# Nanobody against *Nitrospira* TonB: substitutions at the interface

Target, the energy transducer TonB from *Nitrospira* (possibly one domain of it): MPSIRESIRLVNRPTPRAREAIVSRILHADYGWLAEMLFAKVEQSKRYPTFAKSRRWQGNVMLQAVIHEDGSISDITIVTPSGHSILDLDAVALLEQASPVQLKYPLGQSHVVVHIPIGYRLE

Starting nanobody, 116 residues: QVQLQESGGGLVQAGGSLRLSCAASGNLSSNSIMGWYRQAPGKEREFVAGITRRLSRYADSVKGRFTISRDNAKNTVYLQMNSLKPEDTAVYYCAAYDPDLGVDYWGQGTQVTVSS

The two are predicted to dock like this:
């Protein structure tokens, strides 16, 4: 007698092509909601580093990160540095601290690469 | 309250090496950024190297010669300085920055002198 487990595992699984189409739709969909969520989380915690403020250093950092289905963040890199390493490192540390995030929607795959802009401006 | 204590400075000939250490005492957050700055006479204090939990950055003038590393269990950061040049002569300051509190901590500095 075949086991119930073997019968169940064969039922209702999408074909490999159907899975690829679903993943392709999500990959081509705008992950802007994820980048905005990470940006907002970083901005809530962001403080101007005191040494940079005293030197009146400003700039924009563009980070890249890998977001996993469990909300963990890995492989953070600086795509466009701000011109001041202390600002770049501050941005990286804030994004590291944001891990894990609670995802608003499923990713539809094991991970997604996102870009997150972080700005440092003095008034 | 956090205090930073540097060690490992001294006099070295050009081409030589030194290893600086900086131990943090007190309740330094694991999210803190640690790093090294230097100040030569008559110049402004400049960034040398910094490290987050996982990522490090270097000033262009030291890339490939200096390596920053961190032992989180000991709250200690190290700066391995190789291929030293007379231009590296400065007081080296350890710094820690807590991004959650927005607070800097600075060591007293250690002199590094590179003779030709």
């Amino acid at each position: 007698m075949p086991s119930i487990r073997e019968s169940i595992r064969l039922v209702n699984r999408p074909t490999p092509r159907a899975r690829e189409a679903i993943v392709s739709r999500i990959l081509h969909a705008d992950y802007g909601w994820l980048a905005e969520m990470l940006f907002a989380k970083v901005e809530q915690s962001k403080r101007y580093p005191t040494f940079a403020k005293s030197r009146r250093w400003q700039g924009n950092v563009m980070l890249q990160a890998v977001i996993h289905e469990d909300g963990s963040i890995s492989d953070i890199t600086i795509v466009t540095p701000s011109g001041h390493s202390i600002l770049d490192l501050d941005a990286v540390a804030l994004l590291e601290q944001a891990s894990p995030v609670q995802l608003k929607y499923p990713l539809g795959q094991s991970h997604v690469v996102v870009h997150i802009p972080i700005g440092y401006r003095l008034e | 309250q956090v205090q930073l204590q540097e060690s490992g400075g001294g006099l070295v000939q050009a081409g030589g090496s030194l290893r600086l250490s900086c131990a943090a005492s007190g309740n330094l957050s694991s999210n803190s950024i640690m790093g090294w700055y230097r100040q030569a006479p008559g110049k402004e204090r400049e960034f040398v190297a910094g490290i987050t939990r996982r990522l490090s950055r270097y000033a262009d003038s030291v890339k490939g010669r200096f390596t920053i590393s961190r032992d989180n269990a000991k709250n200690t950061v190290y700066l391995q300085m190789n291929s030293l040049k007379p231009e590296d002569t400065a007081v080296y300051y350890c710094a820690a920055y807590d991004p959650d509190l927005g607070v800097d901590y600075w060591g007293q500095g250690t002199q590094v002198t590179v003779s030709s």

Both chains are numbered sequentially from the first residue shown. TonB proteins pass energy from the inner membrane to transporters in the outer membrane of Gram-negative bacteria. Every structure and every binding outcome on this page was computed; nothing was measured, and whether any of these designs really binds is unknown.

## The site

The modelled site centred on a target helix running from about Ser85 to Gln97. It offered a greasy surface (Leu89, Val92, Ala93, Leu94) interrupted by acids (Asp88, Asp90, Glu96). Beside it lay the target's Ile78, on a strand, and a second patch formed by Arg47, Pro49, Thr50, Phe51 and Arg55.

In the starting nanobody, CDR1 and CDR2 covered most of the helix. Binder Ile33 packed against target Leu89, Asp90 and Ala93, while binder residues 52 to 57 ran along Glu96, Val92, Leu89 and Ile78. CDR3 reached the Arg47 to Thr50 stretch as well as Leu94 and Gln97. From the binder's framework, Tyr37 and Trp106 packed on target Phe51, Phe47 packed on Ser85 and Leu89, and Glu44 formed a salt bridge with Arg55. This nanobody was the first current lead.

## Thr52Glu

Thr52, in CDR2, packed on the target's Leu89, Val92 and Ala93 and hydrogen-bonded to Glu96. The substitution being evaluated was Thr52Glu, and the resulting mutant was predicted to be a looser binder of the target than the current lead, which stayed in place. Glu52 still packed on target Leu89 and Ala93, but its negative charge now sat close to that of Glu96. Repulsion between the two acids is the likely reason.

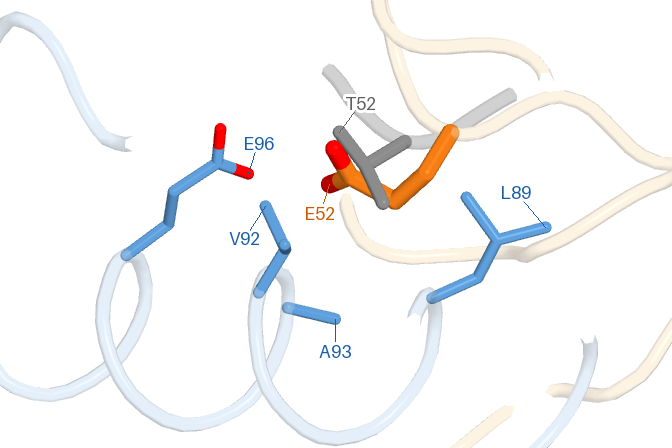
Close-up of Thr52Glu with target residues Leu89, Val92, Ala93 and Glu96; the old side chain is gray, the new one orange and the target blue. Throughout, dashed lines are the polar contacts of just the one model drawn; a bond that most other predictions lack is treated as absent in the text.

## Arg57Trp

Arg57, near the end of CDR2, packed on the target's Ile78 and Leu89. Engineered into the current lead, Arg57Trp was predicted to loosen binding to the target by a large margin, and it was not kept. The model could not place this mutant on the target with any confidence, so there were no new contacts to read. The bulk of the indole ring may have been too much for the space that the arginine had occupied.

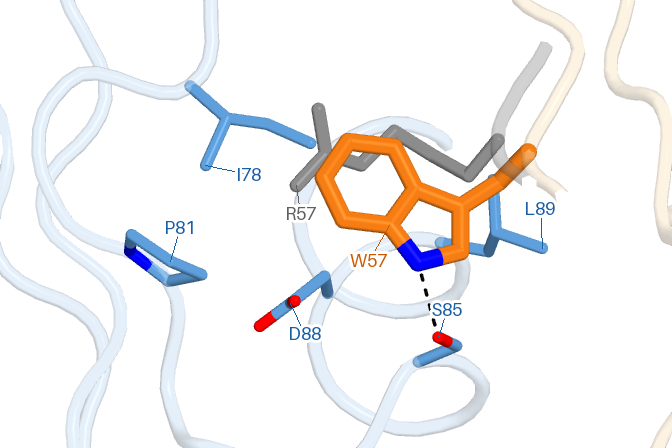
Close-up of Arg57Trp with target residues Ile78, Pro81, Ser85, Asp88 and Leu89.

## Gly50Val/Tyr97Val/Leu101Asp/Asp104Tyr

This mutant changed one CDR2 residue and three in CDR3. Gly50 only grazed target Leu89, and Leu101 only grazed Arg47. Tyr97 hydrogen-bonded through its side chain to the backbone of target Arg47 and packed on Pro49, while Asp104 packed on Thr50. The predicted outcome of the four together was a strongly destabilized complex with the target, and the current lead was unchanged. No reliable interface was modelled. Because the substitutions were made together, the loss cannot be assigned to any one of them.

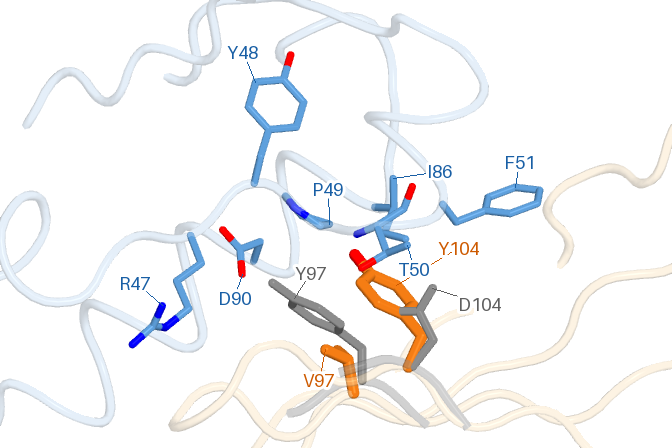
Close-up of Asp104Tyr and Tyr97Val, with the mutant laid onto the earlier design's pose, near target residues Arg47, Tyr48, Pro49, Thr50, Phe51, Ile86 and Asp90.

## Thr52Val/Arg53Leu/Arg54Ser/Arg57Lys

Four CDR2 residues changed here. Thr52 packed on target Leu89, Val92 and Ala93 and hydrogen-bonded to Glu96. Arg53 met Glu96 through its backbone, its side chain and packing; Arg54 met the same residue through a backbone hydrogen bond. Arg57 packed on Ile78 and Leu89.

According to the structural model, the combination decreased binding to the target, so it was set aside. Val52 kept the packing but not the hydrogen bond, Leu53 kept only packing on Glu96, and Ser54 had no lasting contact. Lys57 gained a salt bridge with target Asp88. That new charge pair may not have repaid the hydrogen bonds lost around Glu96, though the four effects cannot be separated.

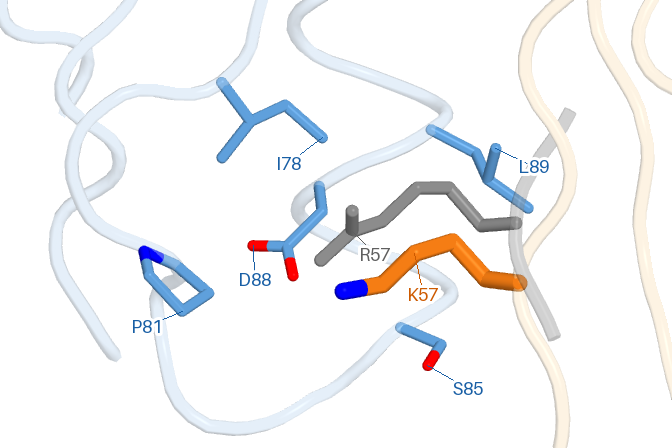
Close-up of Arg57Lys with target residues Ile78, Pro81, Ser85, Asp88 and Leu89.

## Arg53Leu

Arg53, in CDR2, held the target's Glu96 in three ways: a hydrogen bond from its own backbone, another from its side chain to the backbone of Glu96, and packing. Introducing Arg53Leu into the current lead was predicted to lower binding to the target, and the arginine was retained. Leu53 kept the backbone hydrogen bond and lost the other two contacts. In this setting, the likely cost was a polar, positively charged side chain next to an acid.

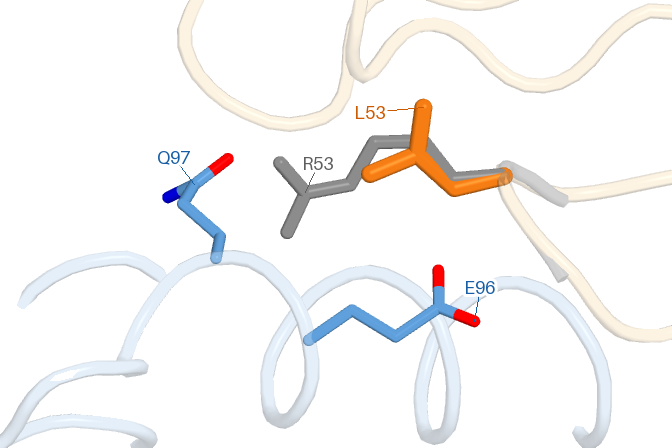
Close-up of Arg53Leu with target residues Glu96 and Gln97.

## Arg57Tyr

Arg57 still packed on target Ile78 and Leu89 in the current lead. It was Arg57Tyr that was evaluated next, and the mutant was predicted to bind the target less tightly than the current lead, which remained as it was. Tyr57 kept both contacts and added Ser85. Elsewhere, binder Tyr97 gained a hydrogen bond to target Asp90, but binder Ile33 lost its packing on Asp90 and binder Tyr37 its packing on Phe51. A rigid aromatic ring may have fitted poorly here, disturbing those neighbours.

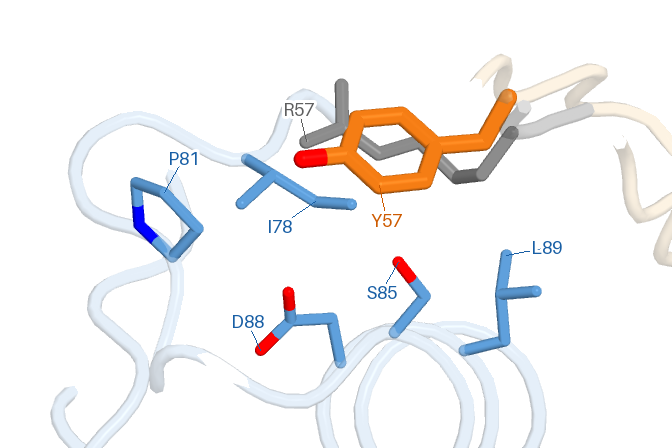
Close-up of Arg57Tyr with target residues Ile78, Pro81, Ser85, Asp88 and Leu89.

## Tyr97Val

Tyr97, at the start of CDR3, hydrogen-bonded through its side chain to the backbone of target Arg47 and packed on Pro49. Engineered into the current lead, Tyr97Val was predicted to preserve binding to the target at about the same level; it was not carried forward. Val97 lost the hydrogen bond and made only light contact with target Pro49 and Ile86. The tyrosine's polar contact therefore seems to have contributed little to the predicted binding.

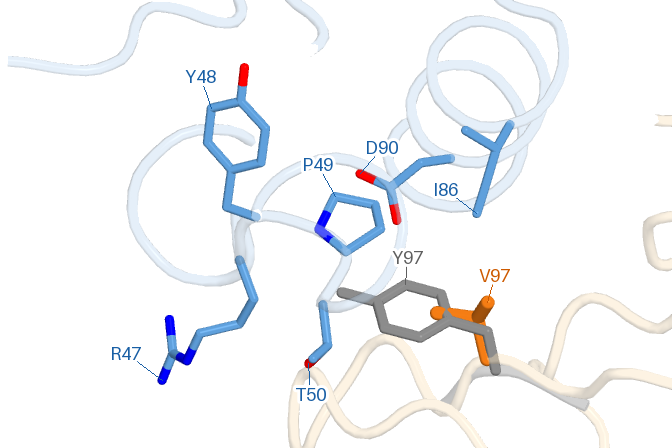
Close-up of Tyr97Val with target residues Arg47, Tyr48, Pro49, Thr50, Ile86 and Asp90.

## Asn31Asp/Ile33Leu/Arg57Thr/Gly102Leu

This mutant touched all three CDRs. Asn31 packed on target Gln97, and Ile33 on Leu89, Asp90 and Ala93. Arg57 packed on Ile78 and Leu89, and Gly102 gave a backbone hydrogen bond to Thr50. The predicted outcome was a severely destabilized complex with the target, and none of the four was kept. The model settled on no trustworthy arrangement of the interface. Nothing here shows which substitution mattered most.

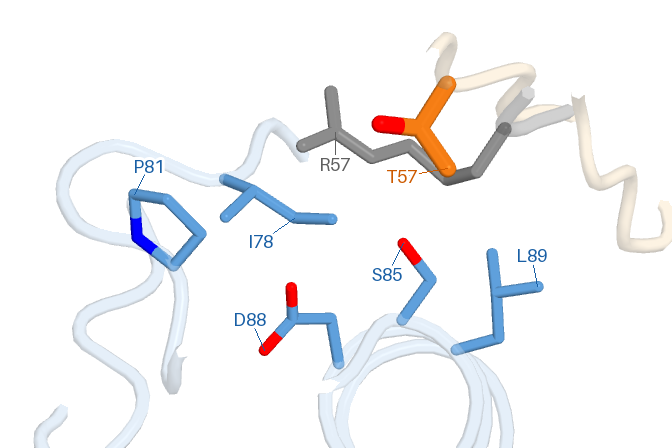
Close-up of Arg57Thr with target residues Ile78, Pro81, Ser85, Asp88 and Leu89.

## Gly50Trp

Gly50, at the start of CDR2, had no side chain and just grazed target Leu89. According to the structural model, Gly50Trp decreased binding to the target by a large margin, and the glycine stayed. The mutant had no dependable modelled interface. With this substitution made alone, the likely reason is size: the largest natural side chain was placed where there had been none, close to the target helix.

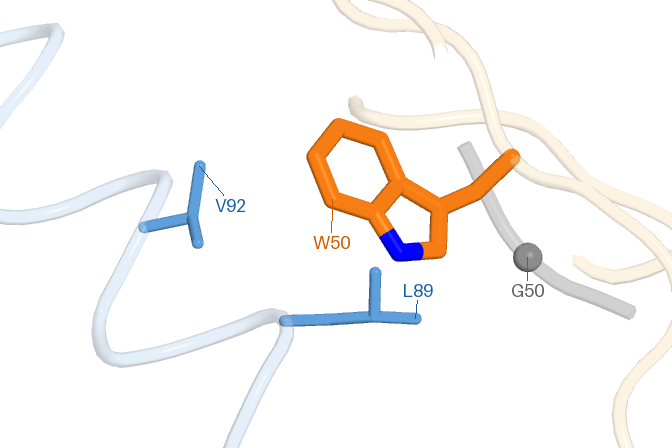
Close-up of Gly50Trp with target residues Leu89 and Val92.

## Leu101Arg

Leu101, in CDR3, made only a glancing contact with target Arg47. Introducing Leu101Arg was predicted to leave binding to the target about as it was, and the current lead kept its leucine. Arg101 touched target Arg47 just as lightly. With so little contact before or after, this side chain probably had little influence on the interface.

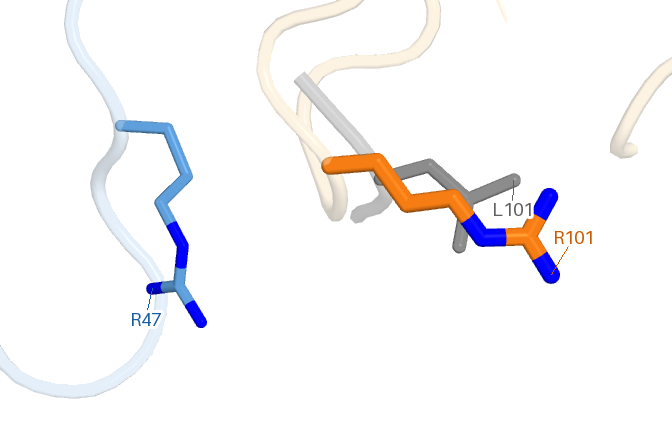
Close-up of Leu101Arg with target residue Arg47.

## Arg53His/Arg57Ile/Tyr97Val/Asp100Arg

Arg53 contacted target Glu96 through backbone, side chain and packing, and Arg57 packed on Ile78 and Leu89. Tyr97 contacted Arg47 and Pro49. Asp100 made a backbone hydrogen bond to Arg47 and a side-chain one to Gln97.

These four substitutions were evaluated together, and the mutant was predicted to be about as tight a binder of the target as the current lead, which was not replaced. His53 kept its backbone hydrogen bond to target Glu96, and Ile57 kept the packing of the arginine. Val97 made only light contact. Arg100 held and packed on Gln97 but lost the link to Arg47. Binder Asn31 and Gly102 gained backbone hydrogen bonds to target Gln97 and Thr50, so gains and losses may have cancelled out.

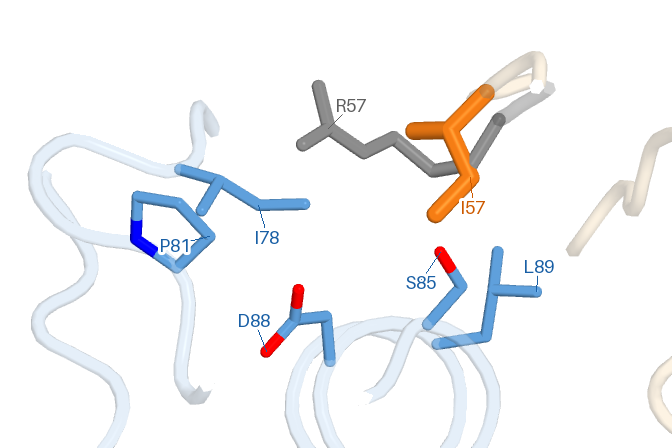
Close-up of Arg57Ile with target residues Ile78, Pro81, Ser85, Asp88 and Leu89.

## Asp100Ala

Asp100, in CDR3, made a backbone hydrogen bond to target Arg47 and a side-chain hydrogen bond to Gln97. Engineered into the current lead, Asp100Ala was predicted to tighten binding to the target, and the mutant became the new current lead. Ala100 kept the backbone hydrogen bond and gave up the one to Gln97. Binder Arg53 and Tyr97 also lost side-chain contacts with target Glu96 and Arg47. The aspartate's side chain appears to have been expendable, but the contacts, which only decreased, do not explain the gain.

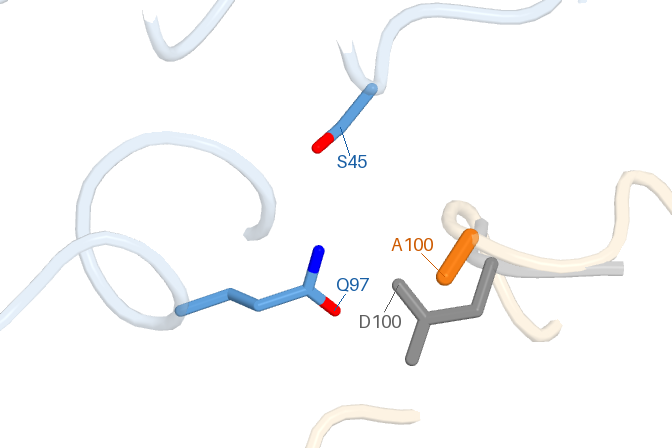
Close-up of Asp100Ala with target residues Ser45 and Gln97.

## Ile33Leu/Gly50Asn/Arg54Lys/Tyr58Leu

With Ala100 in place, four more residues changed together. Ile33 packed on target Leu89, Asp90 and Ala93. The other three made only light contacts: Gly50 with Leu89, Arg54 with Ser74 and Glu96, and Tyr58 with Ser85. The predicted outcome was a heavily destabilized complex with the target, and the current lead was untouched. The interface could not be modelled with confidence. Gly50Asn put a side chain into a tight spot and may have contributed, but this mutant does not isolate it.

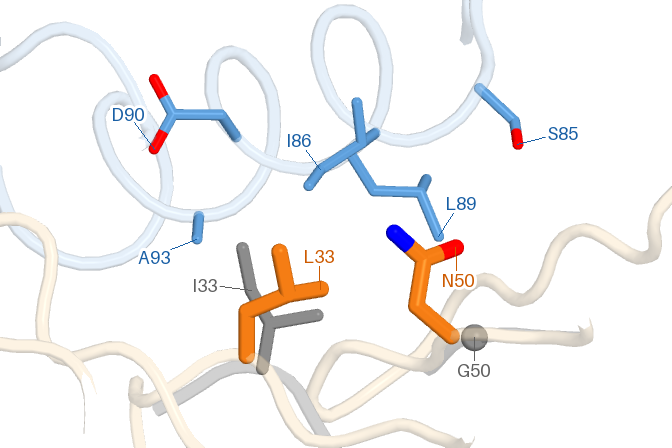
Close-up of Ile33Leu and Gly50Asn with target residues Ser85, Ile86, Leu89, Asp90 and Ala93.

## Gly50Met/Arg53His/Arg57Phe/Leu101Lys

In the current lead, Gly50 grazed target Leu89, and Arg53 made a backbone hydrogen bond to Glu96. Arg57 packed on Ile78 and Leu89 and formed a salt bridge with Asp88, while Leu101 brushed Arg47. According to the structural model, the four substitutions decreased binding to the target by a large margin, and they were dropped. Once more, no convincing interface emerged. Added bulk at positions 50 and 57 is a plausible cause, but the two cannot be told apart here.

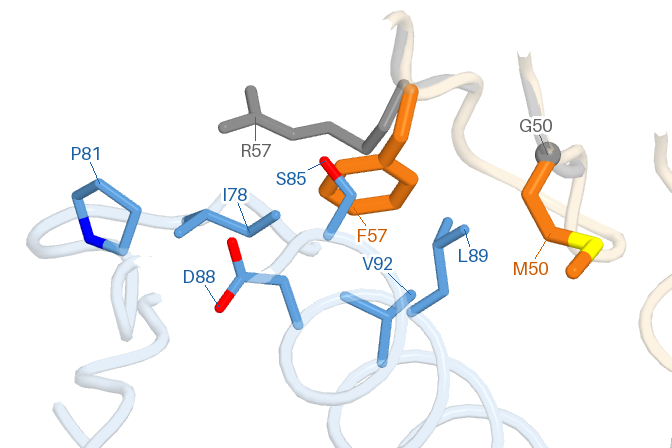
Close-up of Arg57Phe and Gly50Met, with the mutant laid onto the earlier design's pose, near target residues Ile78, Pro81, Ser85, Asp88, Leu89 and Val92.

## Pro99Val

Pro99, in CDR3, packed on target Leu94. Introducing Pro99Val was predicted to raise binding to the target, and the mutant took over as the current lead, now carrying Val99 and Ala100. Val99 packed on Ala93 as well as Leu94. Elsewhere, binder Leu55 gained packing on target Ile78, and binder Asp104 a hydrogen bond to Thr50. The likely reason is a better greasy match between the valine and the target helix.

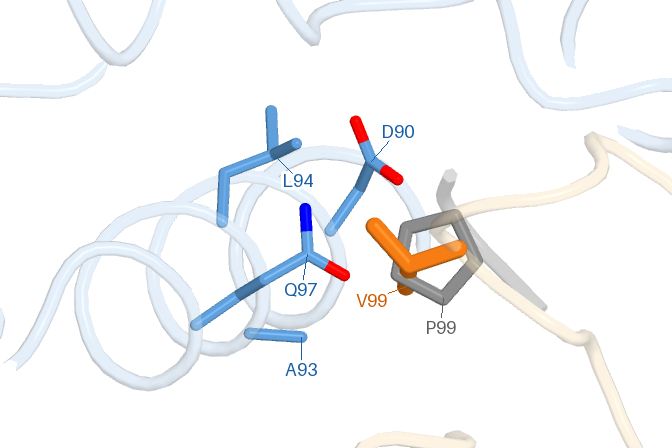
Close-up of Pro99Val with target residues Asp90, Ala93, Leu94 and Gln97.

## Arg53Gly

By this stage, Arg53 contacted target Glu96 through a backbone hydrogen bond. It was Arg53Gly that was evaluated, and the mutant was predicted to be a looser binder of the target than the current lead, which kept its arginine. Gly53 merely skimmed Glu96, and binder Asn31 lost its packing on target Gln97. Glycine makes a loop more flexible, which may have cost the backbone hydrogen bond.

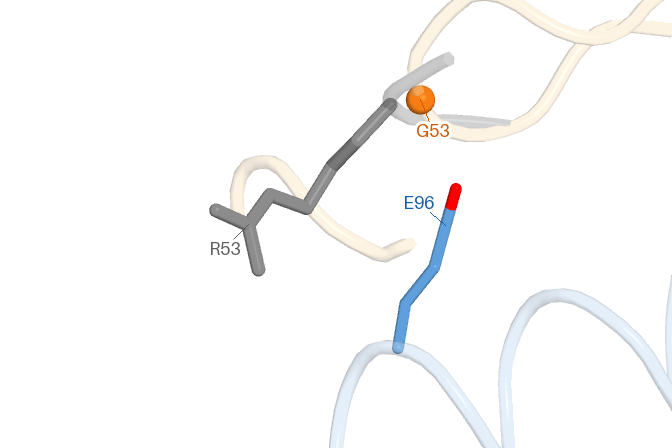
Close-up of Arg53Gly with target residue Glu96.

## Leu55Phe

Leu55, in CDR2, packed on target Ile78 and Val92. Engineered into the current lead, Leu55Phe was predicted to loosen binding to the target, and the leucine remained. Phe55 packed on the same two target residues, so the contacts do not explain the drop. The larger, flatter ring may simply have fitted less well.

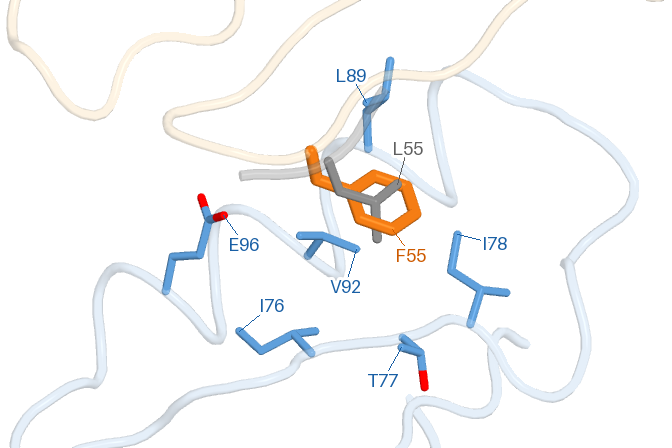
Close-up of Leu55Phe with target residues Ile76, Thr77, Ile78, Leu89, Val92 and Glu96.

## Thr52Val

Thr52 packed on target Leu89, Val92 and Ala93 and hydrogen-bonded to Glu96. The predicted outcome of Thr52Val was a complex with the target left about as stable as before, and the threonine was retained. Val52 kept packing on Val92 and Ala93 but lost the hydrogen bond. Binder Arg53 exchanged its backbone hydrogen bond to Glu96 for a salt bridge, which may have compensated. Valine is also close to threonine in size.

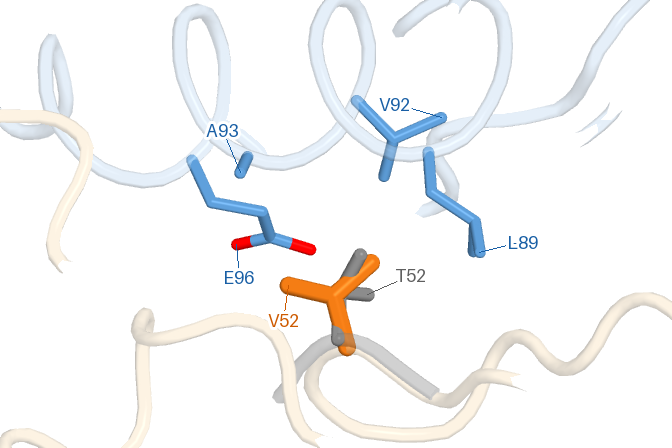
Close-up of Thr52Val with target residues Leu89, Val92, Ala93 and Glu96.

## Asn31Ser/Met34Leu/Arg53Leu/Leu55Val

Asn31 packed on target Gln97, and Met34 had no lasting contact with the target. Arg53 made its backbone hydrogen bond to Glu96, and Leu55 packed on Ile78 and Val92. According to the structural model, the four substitutions together increased binding to the target, and all were carried forward. Ser31 packed on Gln97 and added a hydrogen bond to it. Leu53 kept the backbone hydrogen bond, Leu34 still made no lasting contact, and Val55 packed on Val92 alone. The new hydrogen bond may have helped, but the gain belongs to the set as a whole.

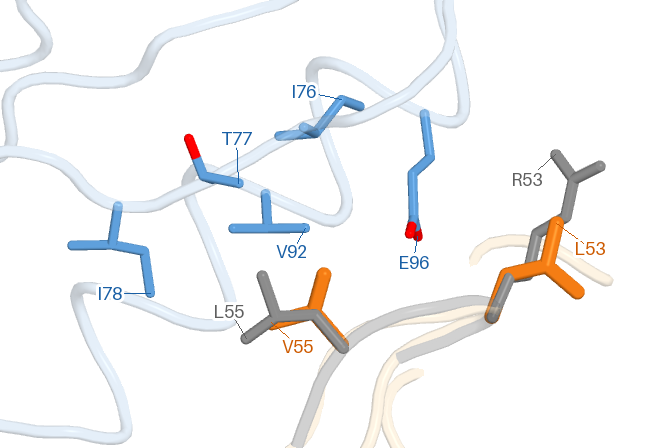
Close-up of Leu55Val and Arg53Leu with target residues Ile76, Thr77, Ile78, Val92 and Glu96.

## The final design

The last mutant was the overall best. It differed from the starting nanobody by Asn31Ser, Met34Leu, Arg53Leu, Leu55Val, Pro99Val and Asp100Ala, and its predicted binding was far better. Its interface was modelled with confidence.

Final design: QVQLQESGGGLVQAGGSLRLSCAASGNLSSSSILGWYRQAPGKEREFVAGITLRVSRYADSVKGRFTISRDNAKNTVYLQMNSLKPEDTAVYYCAAYDVALGVDYWGQGTQVTVSS

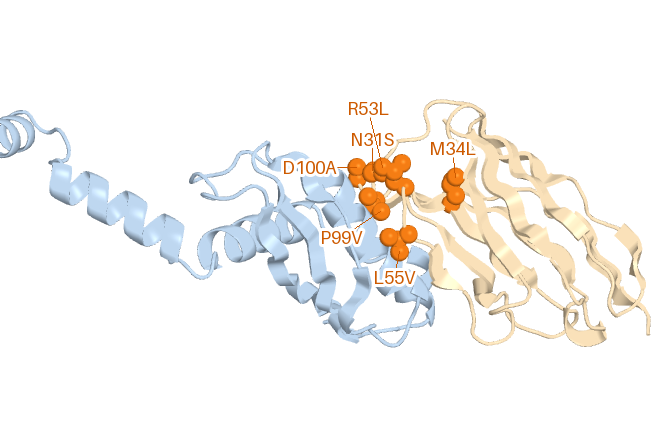
The whole final complex, with the target pale blue, the binder pale orange and the side chains that differ from the start shown as orange spheres.

## What this target wants from a binder

The predictions favor a compact, greasy CDR surface against the target helix, with polar contacts at its edges. Position 50 should stay glycine: tryptophan alone was predicted to be ruinous, and valine, asparagine and methionine each appeared in combinations that failed badly. Position 52 suits a small side chain, either threonine or valine, but not an acid facing target Glu96.

At position 57, arginine remains the safest choice, packing on Ile78 and Leu89 and able to pair with Asp88. Tryptophan and tyrosine were each predicted to be worse alone, and phenylalanine appeared in a failed set. Isoleucine was tolerated within a neutral combination, so the charge may not be essential.

Position 53 seems to matter mostly for its backbone hydrogen bond to Glu96. Glycine weakened predicted binding; leucine did so alone in the starting design, yet belonged to the final successful set, so its value probably depends on its surroundings. Position 55 favors a modest aliphatic side chain over phenylalanine, although valine was tested only in company.

In CDR3, valine at position 99 suits target Ala93 and Leu94, and alanine at position 100 was predicted to be better than aspartate. Positions 97 and 101 tolerated single changes and are reasonable places to adjust other properties. Ile33 packs centrally; leucine there appeared only in failed combinations, so it remains unjudged. The framework contacts, Glu44 with target Arg55 and the aromatic residues around Phe51, were never varied and are best left alone until tested.